# Substitutions in a nanobody against ENPP4

Our target is the human enzyme ENPP4 (UniProt Q9Y6X5), with this sequence: LPPKLLLVSFDGFRADYLKNYEFPHLQNFIKEGVLVEHVKNVFITKTFPNHYSIVTGLYEESHGIVANSMYDAVTKKHFSDSNDKDPFWWNEAVPIWVTNQLQENRSSAAAMWPGTDVPIHDTISSYFMNYNSSVSFEERLNNITMWLNNSNPPVTFATLYWEEPDASGHKYGPEDKENMSRVLKKIDDLIGDLVQRLKMLGLWENLNVIITSDHGMTQCSQDRLINLDSCIDHSYYTLIDLSPVAAILPKINRTEVYNKLKNCSPHMNVYLKEDIPNRFYYQHNDRIQPIILVADEGWTIVLNESSQKLGDHGYDNSLPSMHPFLAAHGPAFHKGYKHSTINIVDIYPMMCHILGLKPHPNNGTFGHTKCLLVDQWCI

Our binder is a nanobody, and it starts from this sequence: EVQLVESGGGVVQPGRSLRLSCAASGVQFSRYAMHWVRQAPGKGLEWIGSIWHSDATYYNPSLKSLVTISRDDSTNTLYLQMNSLRAEDTAIYYCAAHVWGDARTSSFQYWGKGTLVTVSS

A model of the two together, with the target as the first chain:
Amino acid sequence: LPPKLLLVSFDGFRADYLKNYEFPHLQNFIKEGVLVEHVKNVFITKTFPNHYSIVTGLYEESHGIVANSMYDAVTKKHFSDSNDKDPFWWNEAVPIWVTNQLQENRSSAAAMWPGTDVPIHDTISSYFMNYNSSVSFEERLNNITMWLNNSNPPVTFATLYWEEPDASGHKYGPEDKENMSRVLKKIDDLIGDLVQRLKMLGLWENLNVIITSDHGMTQCSQDRLINLDSCIDHSYYTLIDLSPVAAILPKINRTEVYNKLKNCSPHMNVYLKEDIPNRFYYQHNDRIQPIILVADEGWTIVLNESSQKLGDHGYDNSLPSMHPFLAAHGPAFHKGYKHSTINIVDIYPMMCHILGLKPHPNNGTFGHTKCLLVDQWCI
Amino acid sequence: EVQLVESGGGVVQPGRSLRLSCAASGVQFSRYAMHWVRQAPGKGLEWIGSIWHSDATYYNPSLKSLVTISRDDSTNTLYLQMNSLRAEDTAIYYCAAHVWGDARTSSFQYWGKGTLVTVSS
């Protein structure tokens, strides 16, 4: 039988939720499979960049999805959640579903994973759903399982995306135990439904399943605001993205804009593009603006009229609060194995290995994930 | 403090044109991407299009030939021109301001109250 892989993302699932809340279904999934307790994601720790990093194995500067909001000065194109379909944005890399379905006798399926409803290198996922947040988890699961079970050529790689707990984390903040407990219990029930559906359809024994996320969540507060309008006149720059990593396109001399911003707050770092720390791997792409502002954890960059989120993400990727987890189950994976840390870019070469695909050049290290796999010598 | 107020709705015959306006206070349109969104009876929200700080416009492909979005920064007003109106264009039309938010879990930062357009023969 050809190897099959289902990749599932629950957006904004902070790694330490596993320790701080009850997940009977997810814990049973882990008991019979593997857990990576922390996945170090890529900077900036936002949804579109990290989902694309999972499926390309590349840092954001290399795959070109550098934020949830982008502007390309050459083409004058804009990217956002409501305007994410232009292949221009996605074509700087080749995601795994494209590589997979170009193989003889293989197809790919997708339920809402970012980029899967876009023709990338003139290739769109063989089966996909156009993004619509109103579509229930049950309907997404129904489509994925139907395609896994009934397609010719067979679906060998499938993705499933769900918006929680990210949405609730923004709304309530990760420190709201009552609301987050309710939300996380519902997510655990969805994981139970997923596993039960795969068992009922006869897919469970021969399907590899990865459950992961793109980033975590940190608590915000009205006491931790950085008001840009107090530091610099808005006429001196164009704002491309705001918080917690602001992207600043100067309208006047860049050094003058930098000087107006550098002392705005002790809780914000101001970087000229060439001075962005090398450890971020966030410099070598024209979509990264000439000046970025990076707020300290839990601080929010605002404008005079801005409203406050109770939880947010996008901060420094060294912060444990920004890290998701990874769990996996299936014939390729050990049973009952726990691993401390991998890099999010390491997931791509591991997936390529499981599927028997030749990975494109990437930033992942296969050796970091070898111990998760039964067919590898873990030394 | 931020207010978006739509106007120009009403009853219109099929095949005719209609121009909607959205006036803003407490926010400058030139700083934001501005959007038009509609909701037909019993349906979910449908994105119509946007205009950005560069004056670039983007449209829902299904509506692209029927609508035009423009703005006047001097009056802080957003416009939606709709042509060749059909019964299925009956909806509440909202303007909305995009401030830089998260993907997939944020909608728009500021919304108007909406203006009803009824296309009736």

Residues are numbered sequentially along each chain, with no antibody numbering scheme. Every structure here, and the effect of every substitution, comes from computational prediction and not from measurement.

Let's walk around the site. The nanobody's first binding loop, CDR1, lies against the target's Asp229, His234, Leu303 and Glu305. CDR2 meets the surface around the target's His78 and Ser80. CDR3 covers the target's Leu239 to Leu242, pairs with its Lys309, and reaches an aromatic and acidic patch around its Phe48 and Asp81.

Each design makes one substitution in the parent sequence, meaning the best sequence so far, and is compared with that parent.

## Around the target's Ser80

We begin in CDR3, with tyrosine in place of His98. The predicted verdict is essentially unchanged binding. Histidine only grazes the target's Ser80, whereas the larger tyrosine ring rests against it, and the binder's Trp100 gains a hydrogen bond to the backbone of the target's Ile240. But the binder's Asp102 loses its salt bridge to the target's Lys309 and comes near a like charge, the target's Asp11. The gains and losses may simply cancel. We keep His98.

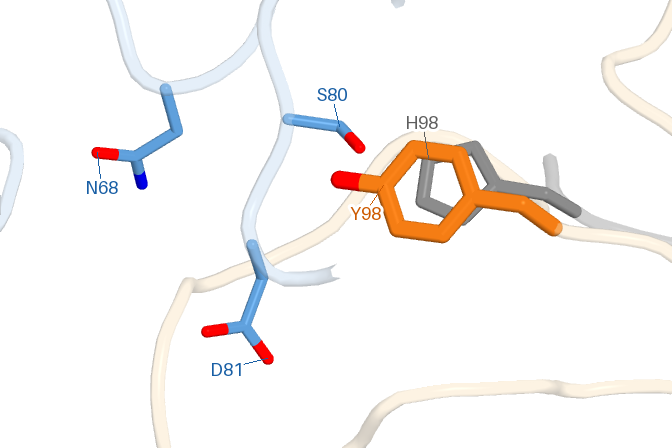
Tyrosine (orange) in place of the binder's His98 (gray), with the target's Asn68, Ser80 and Asp81 in blue. The close-ups each come from a single predicted structure, whose polar contacts are dashed; a bond that most other predictions lack is treated as absent in the text.

Now take glycine in place of Trp52, in CDR2. The thing to know about this substitution is that it greatly weakens the predicted interaction with the target. Tryptophan lays its broad ring against the target's His78 and Ser80. Glycine, with no side chain, holds no lasting contact, and the whole nanobody shifts, bringing its framework residues Lys43 and Leu45 up to the target's Ser134 and Ser133. That suggests the ring helps set the binder's orientation. Trp52 stays.

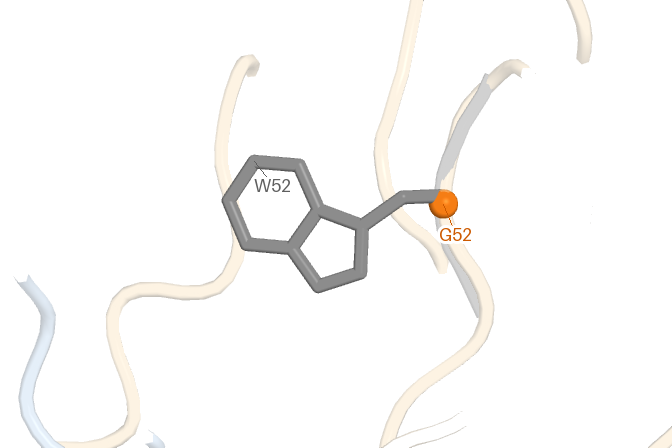
Glycine in place of the binder's Trp52, with the parent binder superimposed on the new pose.

## CDR1 and the target's His234 and Glu305

Over in CDR1, we have tryptophan in place of Val27. This variant is predicted to form a much looser complex with the target than the parent sequence does. Valine only brushes the target's Glu305, and tryptophan, for all its size, finds no stable partner. Meanwhile the binder's Arg31 loses its hold on the target's Tyr237 and Leu303. New contacts appear elsewhere, but a plausible reading is that the bulky ring disturbs how the loop sits. We leave this substitution behind.

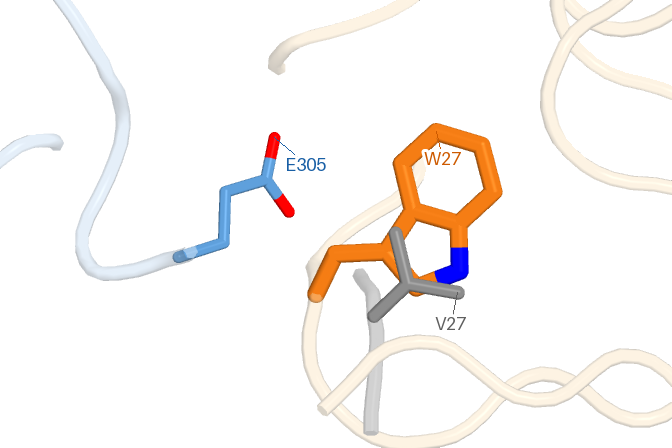
Tryptophan in place of the binder's Val27, with the target's Glu305.

What about asparagine in place of Val27? In the prediction, this variant looks like a far worse binder than the parent sequence. The nanobody cannot be placed on the target with any certainty, so we have no new contacts to set against valine's light touch on Glu305. Perhaps a polar amide is unsuited to a position that needs a hydrophobic side chain to support the loop. The parent sequence stands.

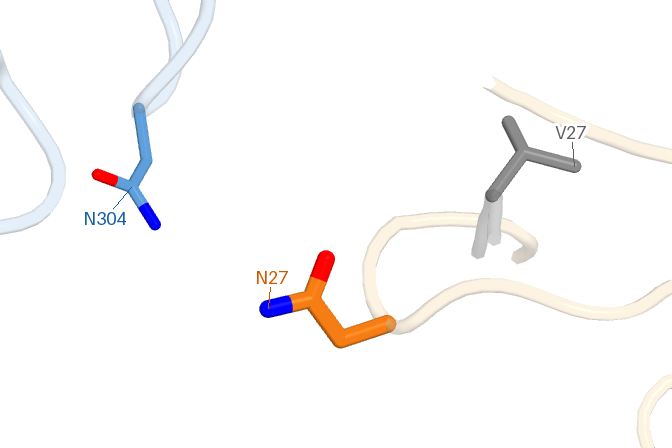
Asparagine in place of the binder's Val27, with the target's Asn304 and the parent binder overlaid on the new pose.

Next comes phenylalanine in place of Val27. The modeled complex suggests that this slightly tightens binding relative to the parent sequence. The ring makes no persistent contact with the target in this design. The binder's Tyr110 gains a hydrogen bond to the target's Glu305, while the binder's Val2 loses touch with that same residue, so the contacts don't really explain the gain. Taking the variants together, we might infer that the loop prefers a hydrophobic side chain here and has room for phenylalanine but not tryptophan. Phe27 joins the parent sequence.

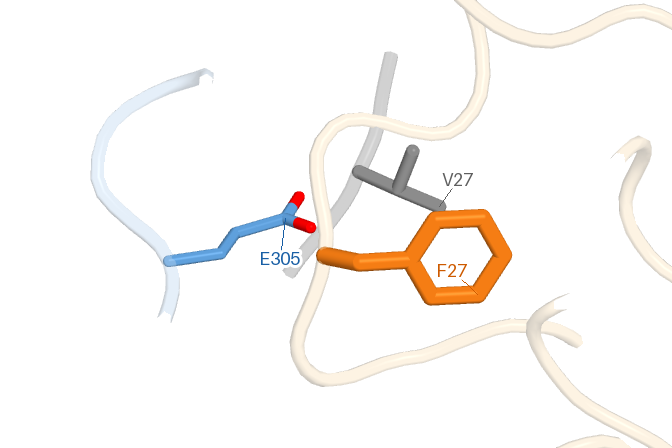
Phenylalanine in place of the binder's Val27, with the target's Glu305.

One residue along, we have histidine in place of Gln28. The computed verdict is that binding stays about the same. Glutamine scarcely reaches the target's His234, while the new ring settles against it. At the same time, the binder's Arg31 gives up its hydrogen bond to the target's Tyr237. Closer contact with His234 is apparently not enough by itself, and we don't carry the histidine forward.

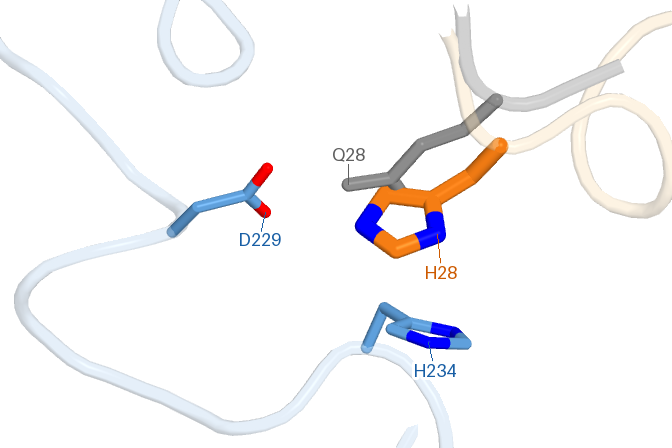
Histidine in place of the binder's Gln28, with the target's Asp229 and His234.

Then there is asparagine in place of Gln28. What you should know here is that it is predicted to weaken the interaction. The side chain keeps its amide but is one carbon shorter, and the residue trades its faint contact with the target's His234 for a backbone hydrogen bond to the target's Glu305. Farther away, the binder's Ser54, Ser106 and Tyr110 lose hydrogen bonds to the target's His78, Ser133 and Glu305, respectively. Those scattered losses may outweigh what is gained. The parent sequence is unchanged.

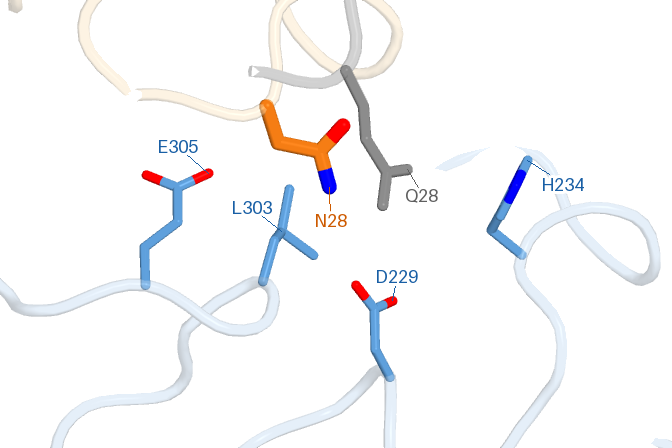
Asparagine in place of the binder's Gln28, with the target's Asp229, His234, Leu303 and Glu305.

## The target's Thr238 and His234

In CDR2, consider leucine in place of His53. We expect this complex to hold together about as tightly as that of the parent sequence. In the parent, the histidine leans on the target's Thr238. Leucine leans on the target's His78 instead, and the binder's neighboring Ser54 loses its hydrogen bond to that residue. It seems to be a roughly even exchange, and we keep His53.

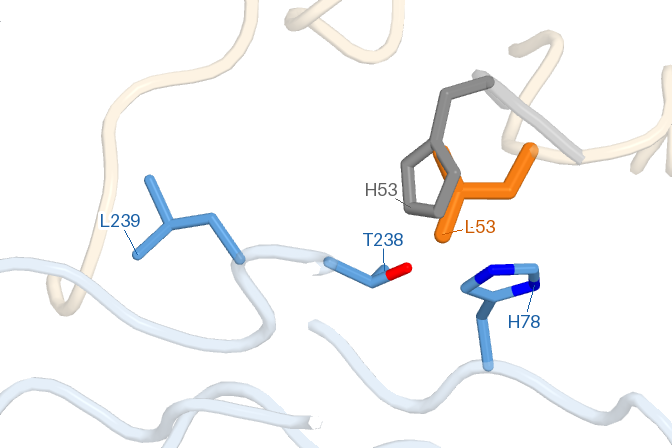
Leucine in place of the binder's His53, with the target's His78, Thr238 and Leu239.

Back in CDR1, we have threonine in place of Gln28. As modeled, this variant looks like a better binder than the parent sequence. Where glutamine hardly meets the target's His234, threonine sits against it and also makes a backbone hydrogen bond to the target's Glu305. Its neighbors gather around that glutamate too: the binder's Phe27 now touches it, and the binder's Arg31 forms a salt bridge with it, though losing its hydrogen bond to the target's Tyr237.

Notice that histidine offers only the packing and asparagine only the backbone bond. Threonine's compact, branched side chain may favor a loop shape that allows them together. Thr28 goes into the parent sequence.

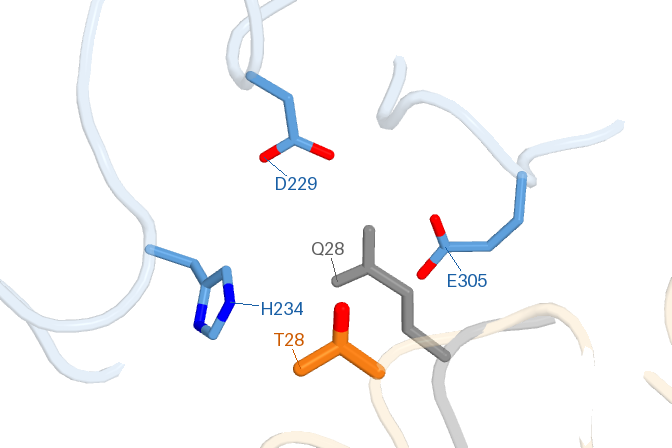
Threonine in place of the binder's Gln28, with the target's Asp229, His234 and Glu305.

## The target's His78 and Ser80

Our next design has serine in place of Trp52. The modeled complex points to much looser binding than with the parent sequence. The ring's contacts with the target's His78 and Ser80 disappear, and serine establishes nothing stable in return. The nanobody moves, and even in CDR1 its Phe27 and Arg31 come away from the target's Glu305. A small hydroxyl group apparently cannot stand in for a broad aromatic surface. We retain Trp52.

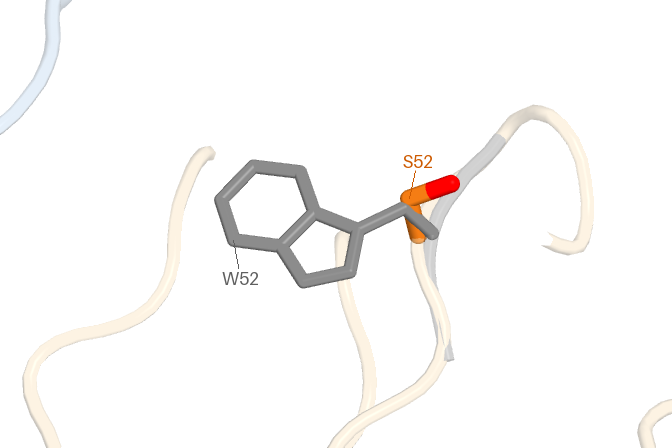
Serine in place of the binder's Trp52, with the parent binder superimposed on the new pose.

## CDR3 and the target's Glu305 to Lys309

At the end of CDR3, take asparagine in place of Tyr110. The verdict from the prediction is little or no change in binding. Tyrosine lies against the target's Glu305 and hydrogen bonds to its backbone, whereas asparagine only skims the target's Ser307. The binder's Arg31 also loses its salt bridge to Glu305. However, the binder's Val2 now meets that glutamate, and its Arg31 and Trp100 gain hydrogen bonds to the target's Tyr237 and Leu239 backbone, which may compensate. Tyr110 remains in the parent sequence.

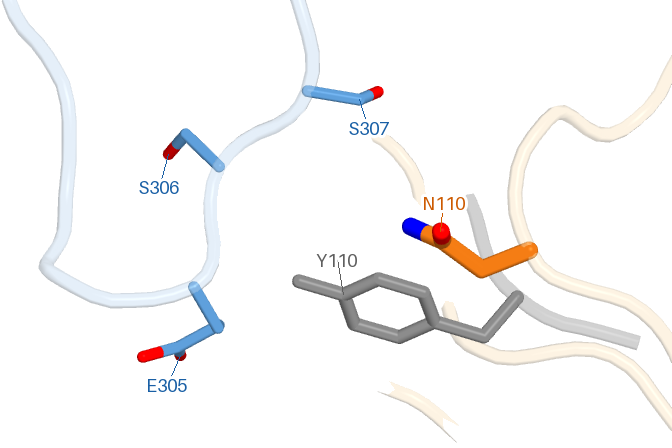
Asparagine in place of the binder's Tyr110, with the target's Glu305, Ser306 and Ser307.

In the same loop, we have glutamate in place of Asp102. The thing to know is that it slightly strengthens the computed interaction. Either acid forms a salt bridge with the target's Lys309, so the visible differences lie nearby. The binder's Trp100 gains a hydrogen bond to the backbone of the target's Leu239, and the backbone of the binder's Thr105 bonds to the target's Asp81. The extra carbon may let the loop settle while keeping the charges paired. We carry Glu102 forward.

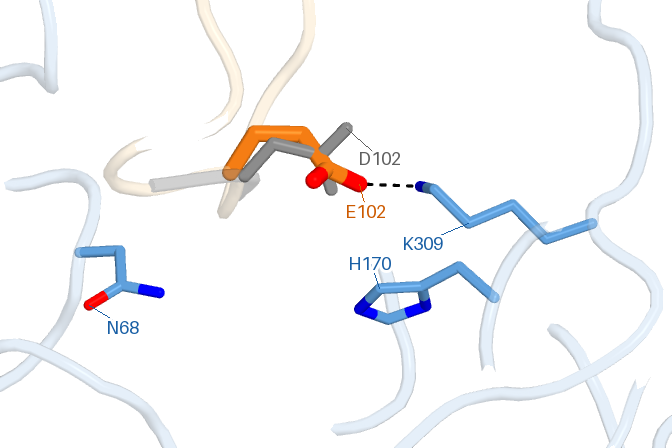
Glutamate in place of the binder's Asp102, with the target's Asn68, His170 and Lys309.

## CDR2 and the target's Lys76 to Ser80

Now we come to glutamate in place of Ser54. The complex with this variant is predicted to be less tight than with the parent sequence. Serine hydrogen bonds to the target's His78, while glutamate reaches to the target's Lys76 for a salt bridge. Elsewhere, the binder's Tyr32 loses its hydrogen bond to the target's Glu305, and the binder's Trp100 loses its bond to the target's Leu239 backbone and its contact with Leu303. The new charge pair apparently doesn't repay those losses, so we don't keep it.

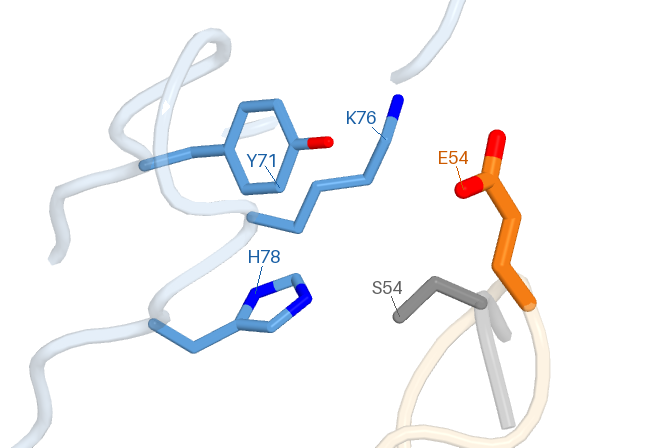
Glutamate in place of the binder's Ser54, with the target's Tyr71, Lys76 and His78.

And aspartate in place of Ser54? This variant looks, by prediction, like a better binder than the parent sequence. Aspartate keeps the hydrogen bond to the target's His78. No new contact appears, and the binder's Thr105 loses its backbone bond to the target's Asp81, so the contacts alone don't account for the gain. A carboxylate may be a stronger partner for histidine than a hydroxyl is, provided its side chain is short enough to stay there. That would fit glutamate's result as well. Asp54 enters the parent sequence.

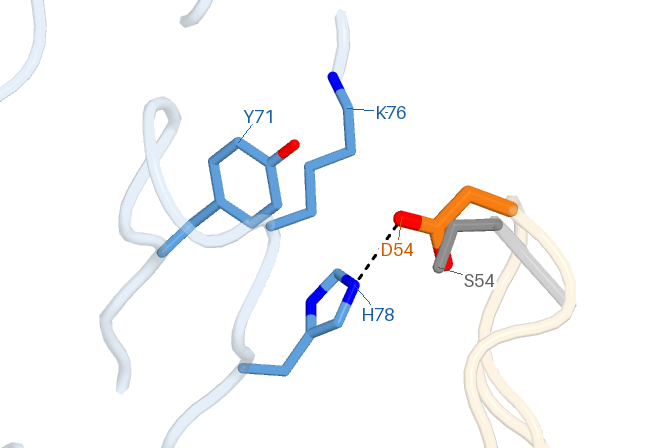
Aspartate in place of the binder's Ser54, with the target's Tyr71, Lys76 and His78.

With Asp54 and Glu102 now present, we return to serine in place of Trp52. The modeled complex suggests that this greatly loosens binding compared with the parent sequence. Once more, serine has no lasting contact to replace those with the target's His78 and Ser80, and the nanobody changes position. The binder's Thr28 leaves the target's His234, and its Arg31 loses the salt bridge to the target's Glu305. The gains at other positions don't seem to make the ring dispensable, and Trp52 stays.

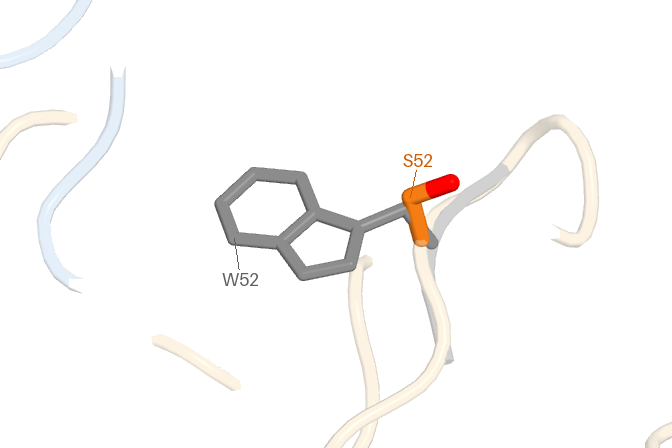
Serine in place of the binder's Trp52, with the parent binder overlaid on the new pose.

## The interface as a whole

The best design overall has phenylalanine in place of Val27, threonine in place of Gln28, aspartate in place of Ser54 and glutamate in place of Asp102. It is predicted to bind far better than the starting nanobody, and its interface is modeled with confidence.

Here is its sequence: EVQLVESGGGVVQPGRSLRLSCAASGFTFSRYAMHWVRQAPGKGLEWIGSIWHDDATYYNPSLKSLVTISRDDSTNTLYLQMNSLRAEDTAIYYCAAHVWGEARTSSFQYWGKGTLVTVSS

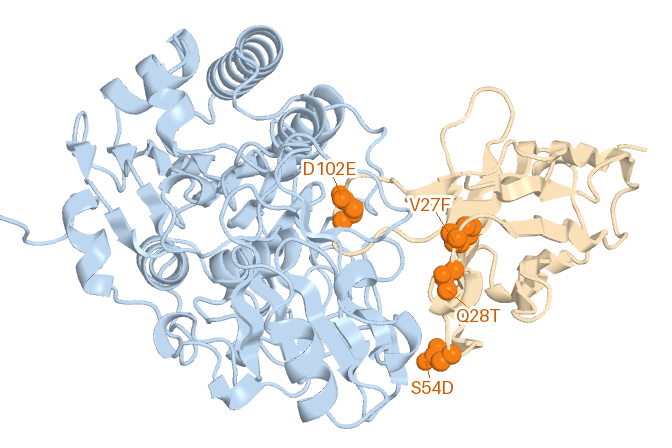
The whole final complex, with the target in pale blue, the binder in pale orange and the side chains that differ from the start as orange spheres.

So what does this target want from a binder? In CDR2, the predictions favor tryptophan at position 52, against the target's His78 and Ser80, and a short acid at 54, hydrogen bonded to that same histidine. In CDR1, they favor phenylalanine at 27, by a small margin, and threonine at 28, against the target's His234. Beside these, the binder's Arg31 pairs with the target's Asp229 and Glu305.

In CDR3, they slightly prefer glutamate to aspartate at 102, facing the target's Lys309. The binder's Trp100 covers the target's Leu239 to Leu242, and its Arg104 lies among the target's Phe48, Tyr131 and Tyr161 while pairing with Asp81 and Asp84. Arg31, Trp100 and Arg104 are never varied, so the case for them rests on their modeled contacts. Binder positions 53, 98 and 110 each tolerate the one alternative tried.

The predictions disfavor glycine or serine at binder position 52, tryptophan or asparagine at 27, asparagine at 28 and glutamate at 54. What they tend to favor is a side chain whose size and reach suit its own spot while leaving the other loops seated on the target.